Mutating a nanobody against a SPOR domain-containing protein

The target was a bacterial SPOR domain-containing protein: MDFQGTIIKESLSDIGVLKECTILRTDTSPVTEKSATPWLDHWTLHRVKISEDSAERTAGILSKTLDYSHGSAWYADFKNDAWHYIIFKGKIFKVPRKNEEAYREAKAYGLSLGIPEYQLISPKNI

The starting binder was a 122-residue nanobody: QVQLVESGGGSVQPGESLRLSCQASGRIFKYSNMAWYRQAPGKQRELVARIFVDGSAGYGDSAWGRFTISRDNTRNTVYLQMTSLNVEDTAVYYCNGIYYDESPPPKVSNYWGRGTQVTVSS

Folding the sequences together gives this model.
């Protein structure tokens, strides 16, 4: 059961992880004052497919390459029908899709890094 | 419950240095992600620097290459060493801490100090 998610190119110190993924589409999104990344003009969004066999390795690479050096924290996520990987620098949550408490745990962790609440995955949006 | 008290602000001339300190009360400092923000008159509050629980640091564009954030968990203190100050650095500087309480249900405590004034003028 393959995973899908979005990887923001500018969130990574090294884009090598994209070799582990199938890129389904790429979009650009203009950065606004609410984006919390004032050093950027745009985000490059890669919609990706990740095989079930490579999901844990891909999450590990993402957790090591997310770039917090500008003070803003990033996260990445990808999911299938059973599991949702939510990845922060140095921390990975593998959440069962129906487990609201596990989603709240991942959200609280992201808030503790200074990530704006509106950017984080809510139990209500799963 | 956590109090943050900033100190070290003051008036300096362009090119000079200042070191800001933020003293935290309580036991949760070493488990908190700490930051310095600033707000100049008529401007929005902006991130200057952040230091994470694991000791890694990040810097906003205004601070890059000139400022250094550090922490001392034994003294419950976070520092901002500012060098090569210019008039655009004039602002109130705020200390911020965010603690993740993993006790069920998990929750986040976000704490702010009252700020310290930094004024850079010739």
């Amino acid at each position: 059961m393959d995973f899908q998610g979005t990887i923001i190119k500018e969130s990574l110190s090294d884009i090598g992880v994209l070799k582990e993924c199938t890129i389904l589409r790429t979009d650009t999104s203009p950065v606004t004052e609410k984006s919390a990344t004032p050093w950027l003009d745009h985000w490059t969004l890669h919609r990706v497919k990740i095989s079930e066999d490579s999901a844990e390795r891909t999450a590990g690479i993402l957790s090591k390459t997310l770039d917090y050096s500008h003070g803003s924290a990033w996260y990445a996520d990808f999911k299938n029908d059973a599991w949702h990987y939510i990845i922060f620098k140095g921390k990975i949550f593998k959440v069962p899709r129906k487990n609201e408490e596990a989603y709240r745990e991942a959200k609280a962790y992201g808030l503790s890094l200074g990530i704006p609440e509106y950017q984080l995955i809510s139990p209500k949006n799963i | 419950q956590v109090q943050l008290v900033e100190s070290g602000g003051g008036s300096v001339q362009p090119g000079e240095s200042l070191r800001l300190s933020c003293q935290a009360s309580g036991r949760i400092f070493k488990y908190s992600n700490m930051a310095w923000y600033r707000q100049a008159p008529g401007k929005q509050r902006e991130l200057v620097a952040r230091i994470f629980v694991d000791g890694s640091a990040g810097y906003g564009d205004s601070a890059w290459g000139r400022f250094t954030i550090s922490r001392d968990n034994t003294r419950n203190t976070v520092y901002l060493q500012m060098t090569s100050l210019n008039v655009e650095d004039t602002a109130v500087y705020y200390c911020n801490g965010i603690y993740y309480d993993e006790s069920p249900p998990p929750k986040v405590s976000n704490y702010w100090g009252r700020g310290t004034q930094v004024t850079v003028s010739s």

Residues are numbered sequentially along each chain, not by an antibody scheme. All structures and changes in binding here were computed, and none was measured.

The site had a loop side and a helical side. On the loop side, the binder's R50 and Y59 hydrogen-bonded to the backbone of target G71 and S69, while its D54 and S56 engaged target K89. Framework residues L47, D61 and W64 rested on target G71, W39 and S69, respectively. Binder F52 bridged the two sides, touching target Y68 and L113. On the helical side, binder N33 bonded to the backbone of target S112, and I98, Y100, P106 and V108 of CDR3 covered target E105, A108, Y109, L111 and S112.

The first step changed N to H at position 33, F to Y at 52 and V to L at 108, and predicted binding was far looser than at the start. The variant could not be placed reliably on the target. All three side chains grew at existing contacts, so crowding was plausible, but no single mutation could be blamed.

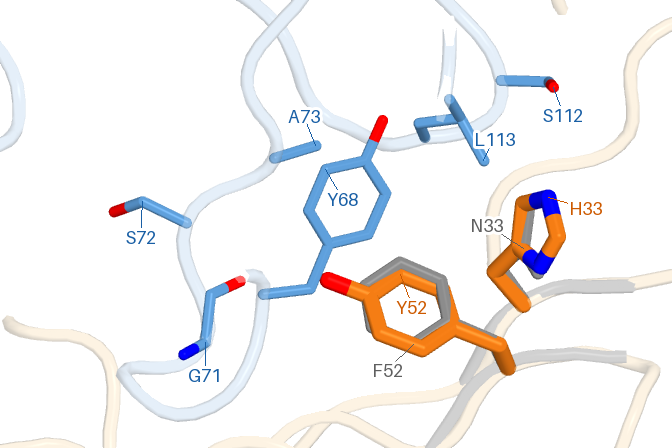
Binder F to Y at 52 and N to H at 33 near target Y68, S112 and L113, with old side chains gray, new ones orange and target residues blue. Throughout, dashed lines are the polar contacts of just the one model drawn; the text follows the consensus of the predictions, so the two can differ.

Given S to H at position 32, the binder was expected to bind much worse. S32, in CDR1, had no stable contact with the target, and the variant had no dependable placement, so contacts did not explain the loss.

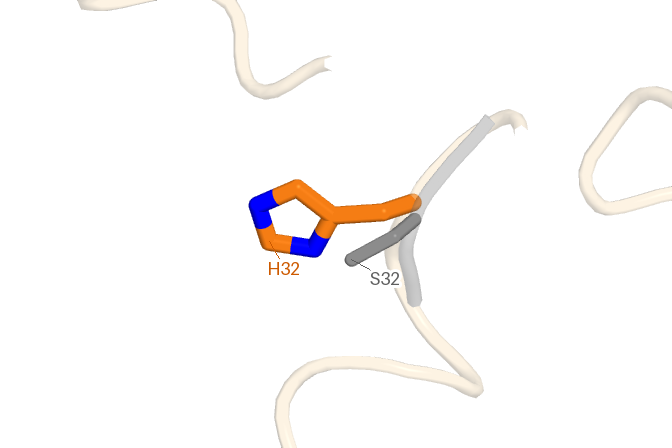
Binder S to H at 32, with no target residue close enough to show.

After F to R at position 52, G to L at 58 and Y to R at 100, modelled binding was far worse than the starting design's. No clear complex emerged. Two rings that had lain against the target became charged side chains, and leucine replaced a glycine skimming target residues 68 to 71. Buried charge or added bulk could have been responsible.

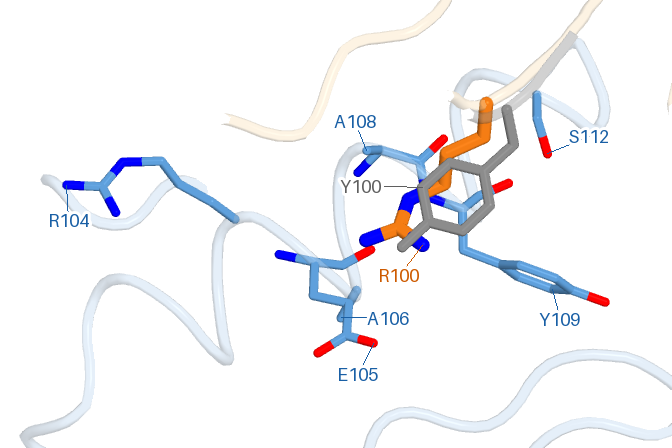
Binder Y to R at 100, with target E105, A108, Y109 and S112.

Setting V to A at position 53 against the starting design, the prediction strongly favored the start. V53 sat between two contacting CDR2 residues, F52 and D54, without holding the target itself. The variant's position was uncertain, and no lost contact accounted for the result.

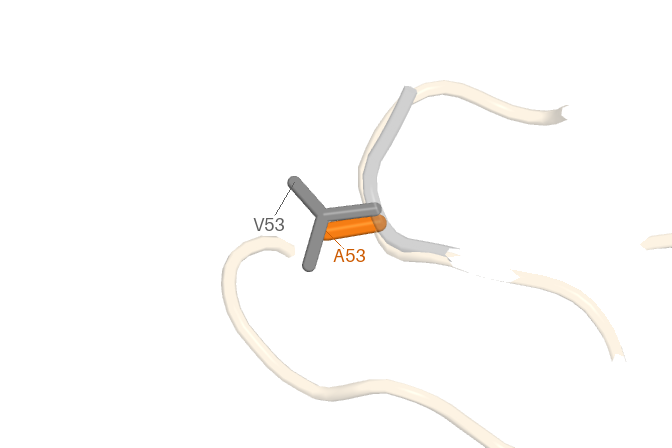
Binder V to A at 53, with no target residue in range.

From the same baseline, R to L at position 50, F to L at 52 and P to V at 104 sharply lowered predicted affinity. There was no trustworthy structure to inspect. Leucine could offer neither arginine's side-chain hydrogen bonding near target G71 nor phenylalanine's flat face against Y68 and L113, and either might have mattered. Binder P104 had only grazed target E101.

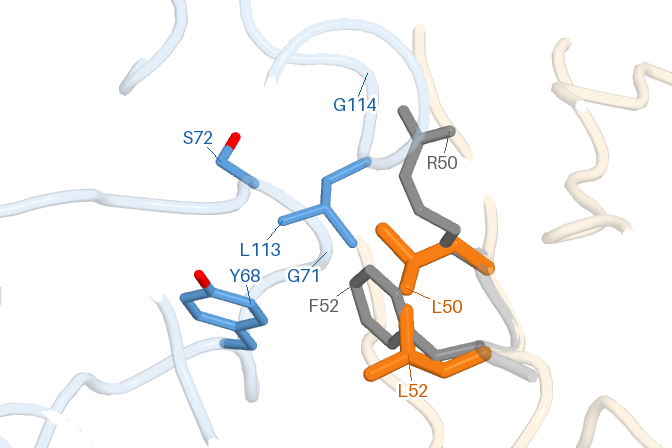
Binder F to L at 52 and R to L at 50, with target Y68, G71 and L113.

Changing F to L at position 52, A to P at 57 and I to L at 98 left the computed hold much looser. The binding geometry was unresolved. Besides removing the ring at 52, this step reshaped a contact with target S112 and put proline, which restricts the backbone, near target Y68 and S69. Their effects could not be separated.

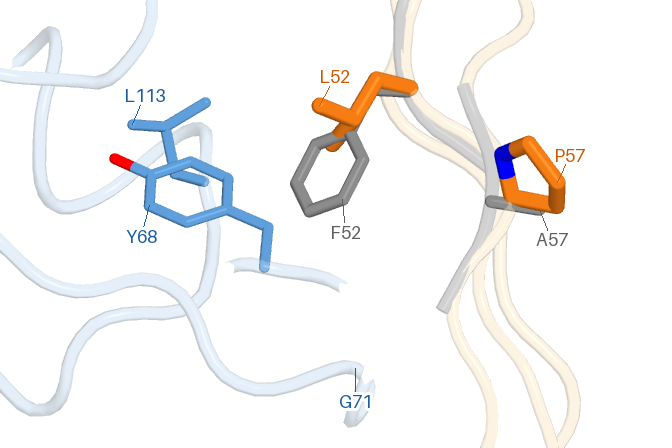
Binder F to L at 52 and A to P at 57, with target Y68, G71 and L113.

With K to E at position 107, the binder was predicted to be tighter than the start. Neither side chain at this CDR3 position made a lasting target contact, so the interface gave no direct explanation. Reversing the charge might have altered the loop's conformation or longer-range electrostatics. This variant became the working design.

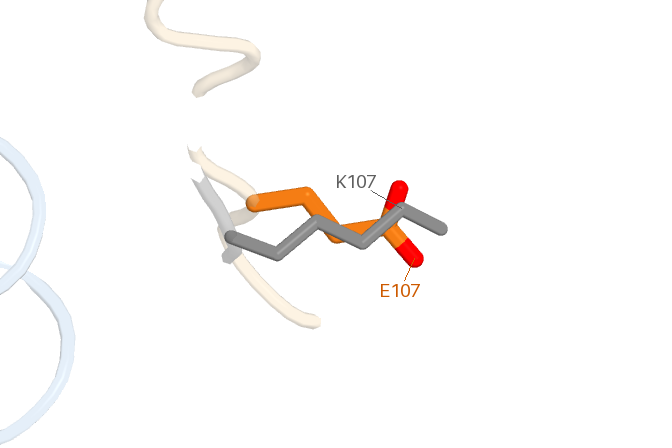
Binder K to E at 107, with no target residue near enough to draw.

When the working design received R to M at position 50, F to L at 52 and G to D at 58, it was expected to bind far worse. It found no convincing fit. Methionine could not donate a side-chain hydrogen bond to target G71, the ring at 52 was gone again, and aspartate brought charge close to the target's loop. Any of these might have contributed.

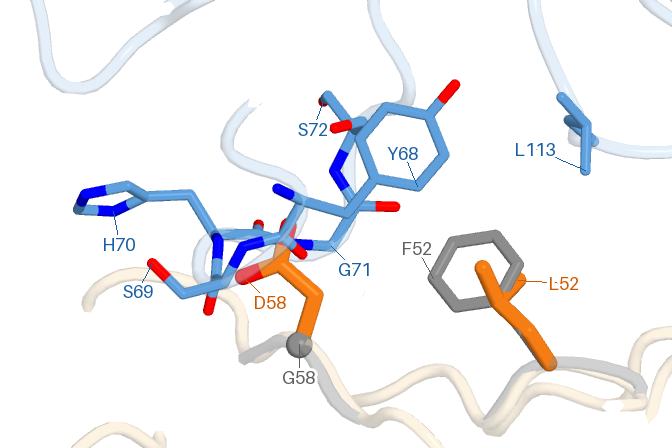
Binder F to L at 52 and G to D at 58, with target Y68, S69, H70, G71 and L113.

Predicted binding after N to A at position 33 was worse than that of the working design. Asparagine had hydrogen-bonded to the backbone of target S112, whereas alanine only brushed that residue. Because the mutation came alone and the complex remained interpretable, it suggested fairly directly that a polar side chain here earned its place.

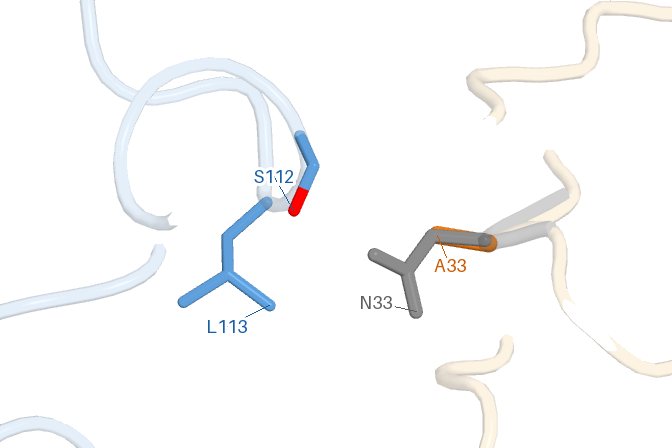
Binder N to A at 33, with target S112 and L113.

Comparing S to H at position 32, V to A at 53 and P to N at 104 with the working design gave the latter a large computed advantage. None of the original residues touched the target consistently, and the variant lacked a reliable orientation, leaving the cause unclear.

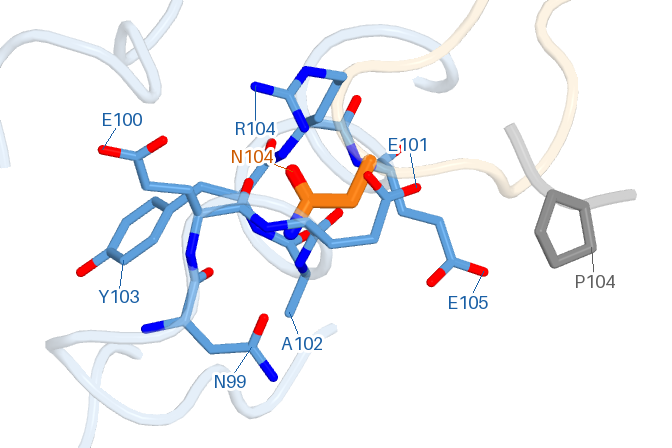
Binder P to N at 104, with target residues N99 through E105.

Relative to the working design, F to Y at position 52 greatly reduced modelled affinity. A single added hydroxyl left the complex ill defined. I would infer that the spot against target Y68 and L113 had little room for it, or no partner to repay the cost of burying it.

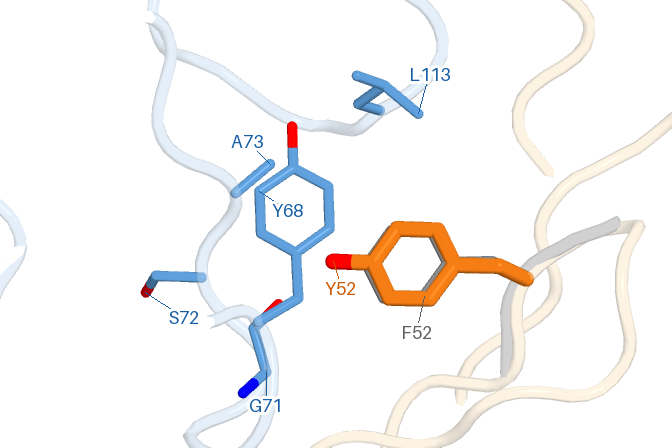
Binder F to Y at 52, with target Y68, G71, S72, A73 and L113.

Together, N to T at position 33, V to A at 53 and Y to L at 100 left the predicted grip tighter. Threonine kept the hydrogen bond to the backbone of target S112. Leucine gave up tyrosine's bond to the backbone of target E105 but still covered A108, Y109 and S112, suggesting that nonpolar packing was the main job at 100. No mutation could take sole credit, and A53, unfavorable alone earlier, apparently depended on its context. All three joined E107 in the working design.

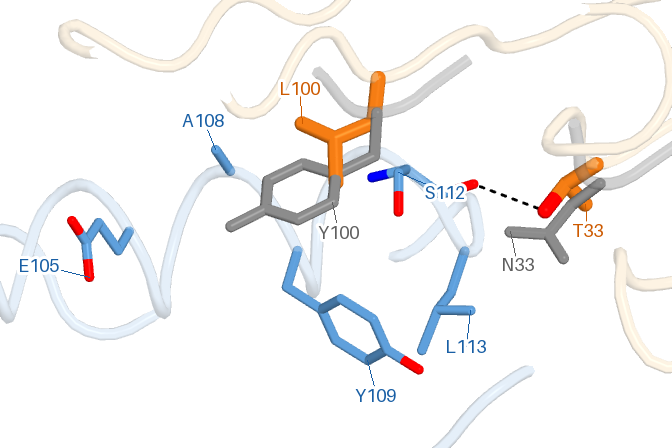
Binder Y to L at 100 and N to T at 33, with target E105, A108, Y109 and S112.

The next step, P to N at position 104, gave a binder predicted to be far looser than this working design. Its placement was uncertain, and proline's glancing contact with target E101 hardly explained so large a loss. Its rigid ring may instead have helped to shape CDR3.

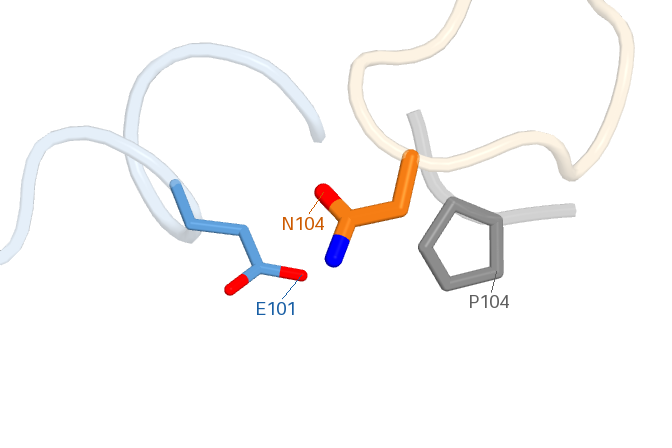
Binder P to N at 104, with target E101.

Given T to N at position 33, D to N at 101 and P to F at 106, the binder was expected to bind much less well. The new contacts could not be established. Asparagine at 33 had made the hydrogen bond before, and binder D101 had no regular target partner. Replacing compact P106, which lay against target E105 and A108, with a large aromatic was one suspect, though never tested alone.

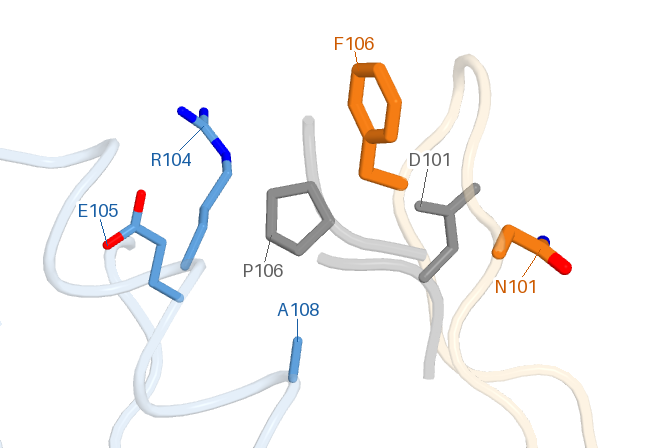
Binder P to F at 106 and D to N at 101, with target R104, E105 and A108.

After T to H at position 33, D to P at 54 and V to A at 108, computed binding fell far below the working design's. No credible arrangement was found. Proline could not keep the salt bridge to target K89, alanine offered less surface to target A108 and L111, and histidine may have been too large beside S112.

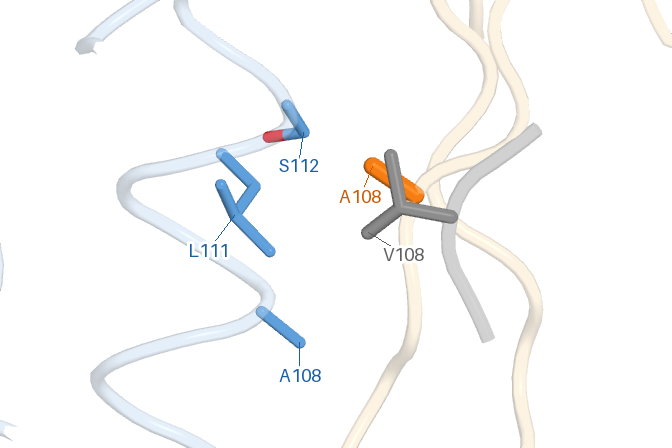
Binder V to A at 108, with target A108, L111 and S112.

Weighing T to Y at position 33, A to S at 57 and G to V at 58 against the working design, the prediction heavily favored the working design. The variant had no well-defined seat. Every mutation added bulk, beside either target S112 or the loop around Y68 and S69, so crowding was a reasonable guess.

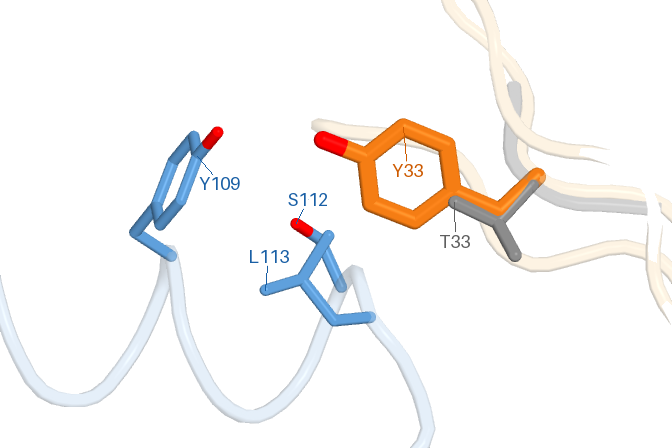
Binder T to Y at 33, with target Y109, S112 and L113.

With the working design as baseline, S to T at position 56, G to R at 58 and P to S at 104 steeply lowered predicted affinity. The original residues had only light contact with target K89, residues 68 to 71 and E101, respectively, and their replacements could not be located with confidence. Arginine might have crowded the target's loop, or serine might have loosened CDR3.

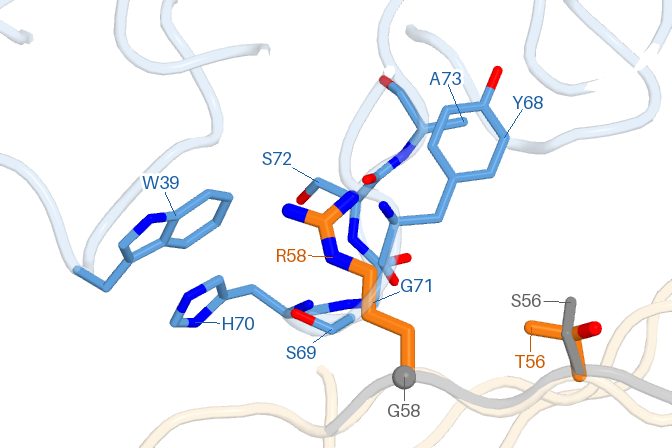
Binder G to R at 58 and S to T at 56, with target W39 and Y68 through A73.

The best design overall carried N to T at position 33, V to A at 53, Y to L at 100 and K to E at 107. It had a confidently modelled interface and was predicted to bind better than the start.

Its sequence was: QVQLVESGGGSVQPGESLRLSCQASGRIFKYSTMAWYRQAPGKQRELVARIFADGSAGYGDSAWGRFTISRDNTRNTVYLQMTSLNVEDTAVYYCNGIYLDESPPPEVSNYWGRGTQVTVSS

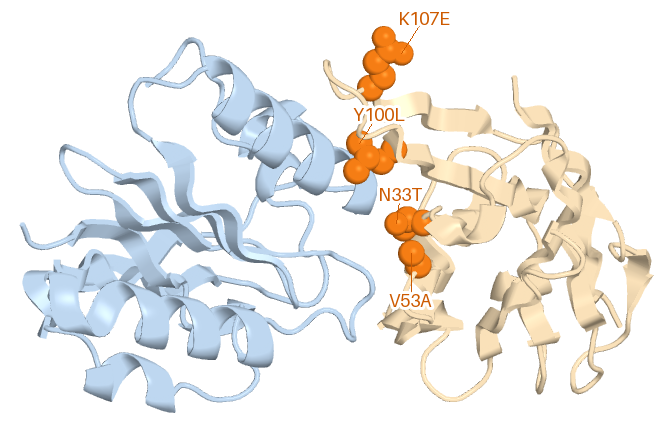
The whole final complex, with the target pale blue, the binder pale orange and side chains that differ from the start as orange spheres.

On the target's helical side, the predictions favored a small polar residue at binder position 33, threonine or asparagine, able to bond to the backbone of target S112. Beside it they favored nonpolar packing from binder I98, L100, P106 and V108, with no requirement for an aromatic at 100. Between the two sides, phenylalanine at 52 was the residue to keep: tyrosine was disfavored alone, while leucine and arginine appeared only in losing combinations. On the loop side, the favored design held the target's backbone through R50 and Y59, paired acidic D54 with target K89, and added framework packing from L47 and W64.

The predictions also favored glutamate over lysine at binder position 107 and proline at 104, despite little or no direct contact. They argued against alanine at 33 and histidine at 32. Less certainly, since these changes always came with others, they argued against bulky rings at 33, removing the charged partners at 50 and 54, and putting any of the larger side chains tried in place of G58.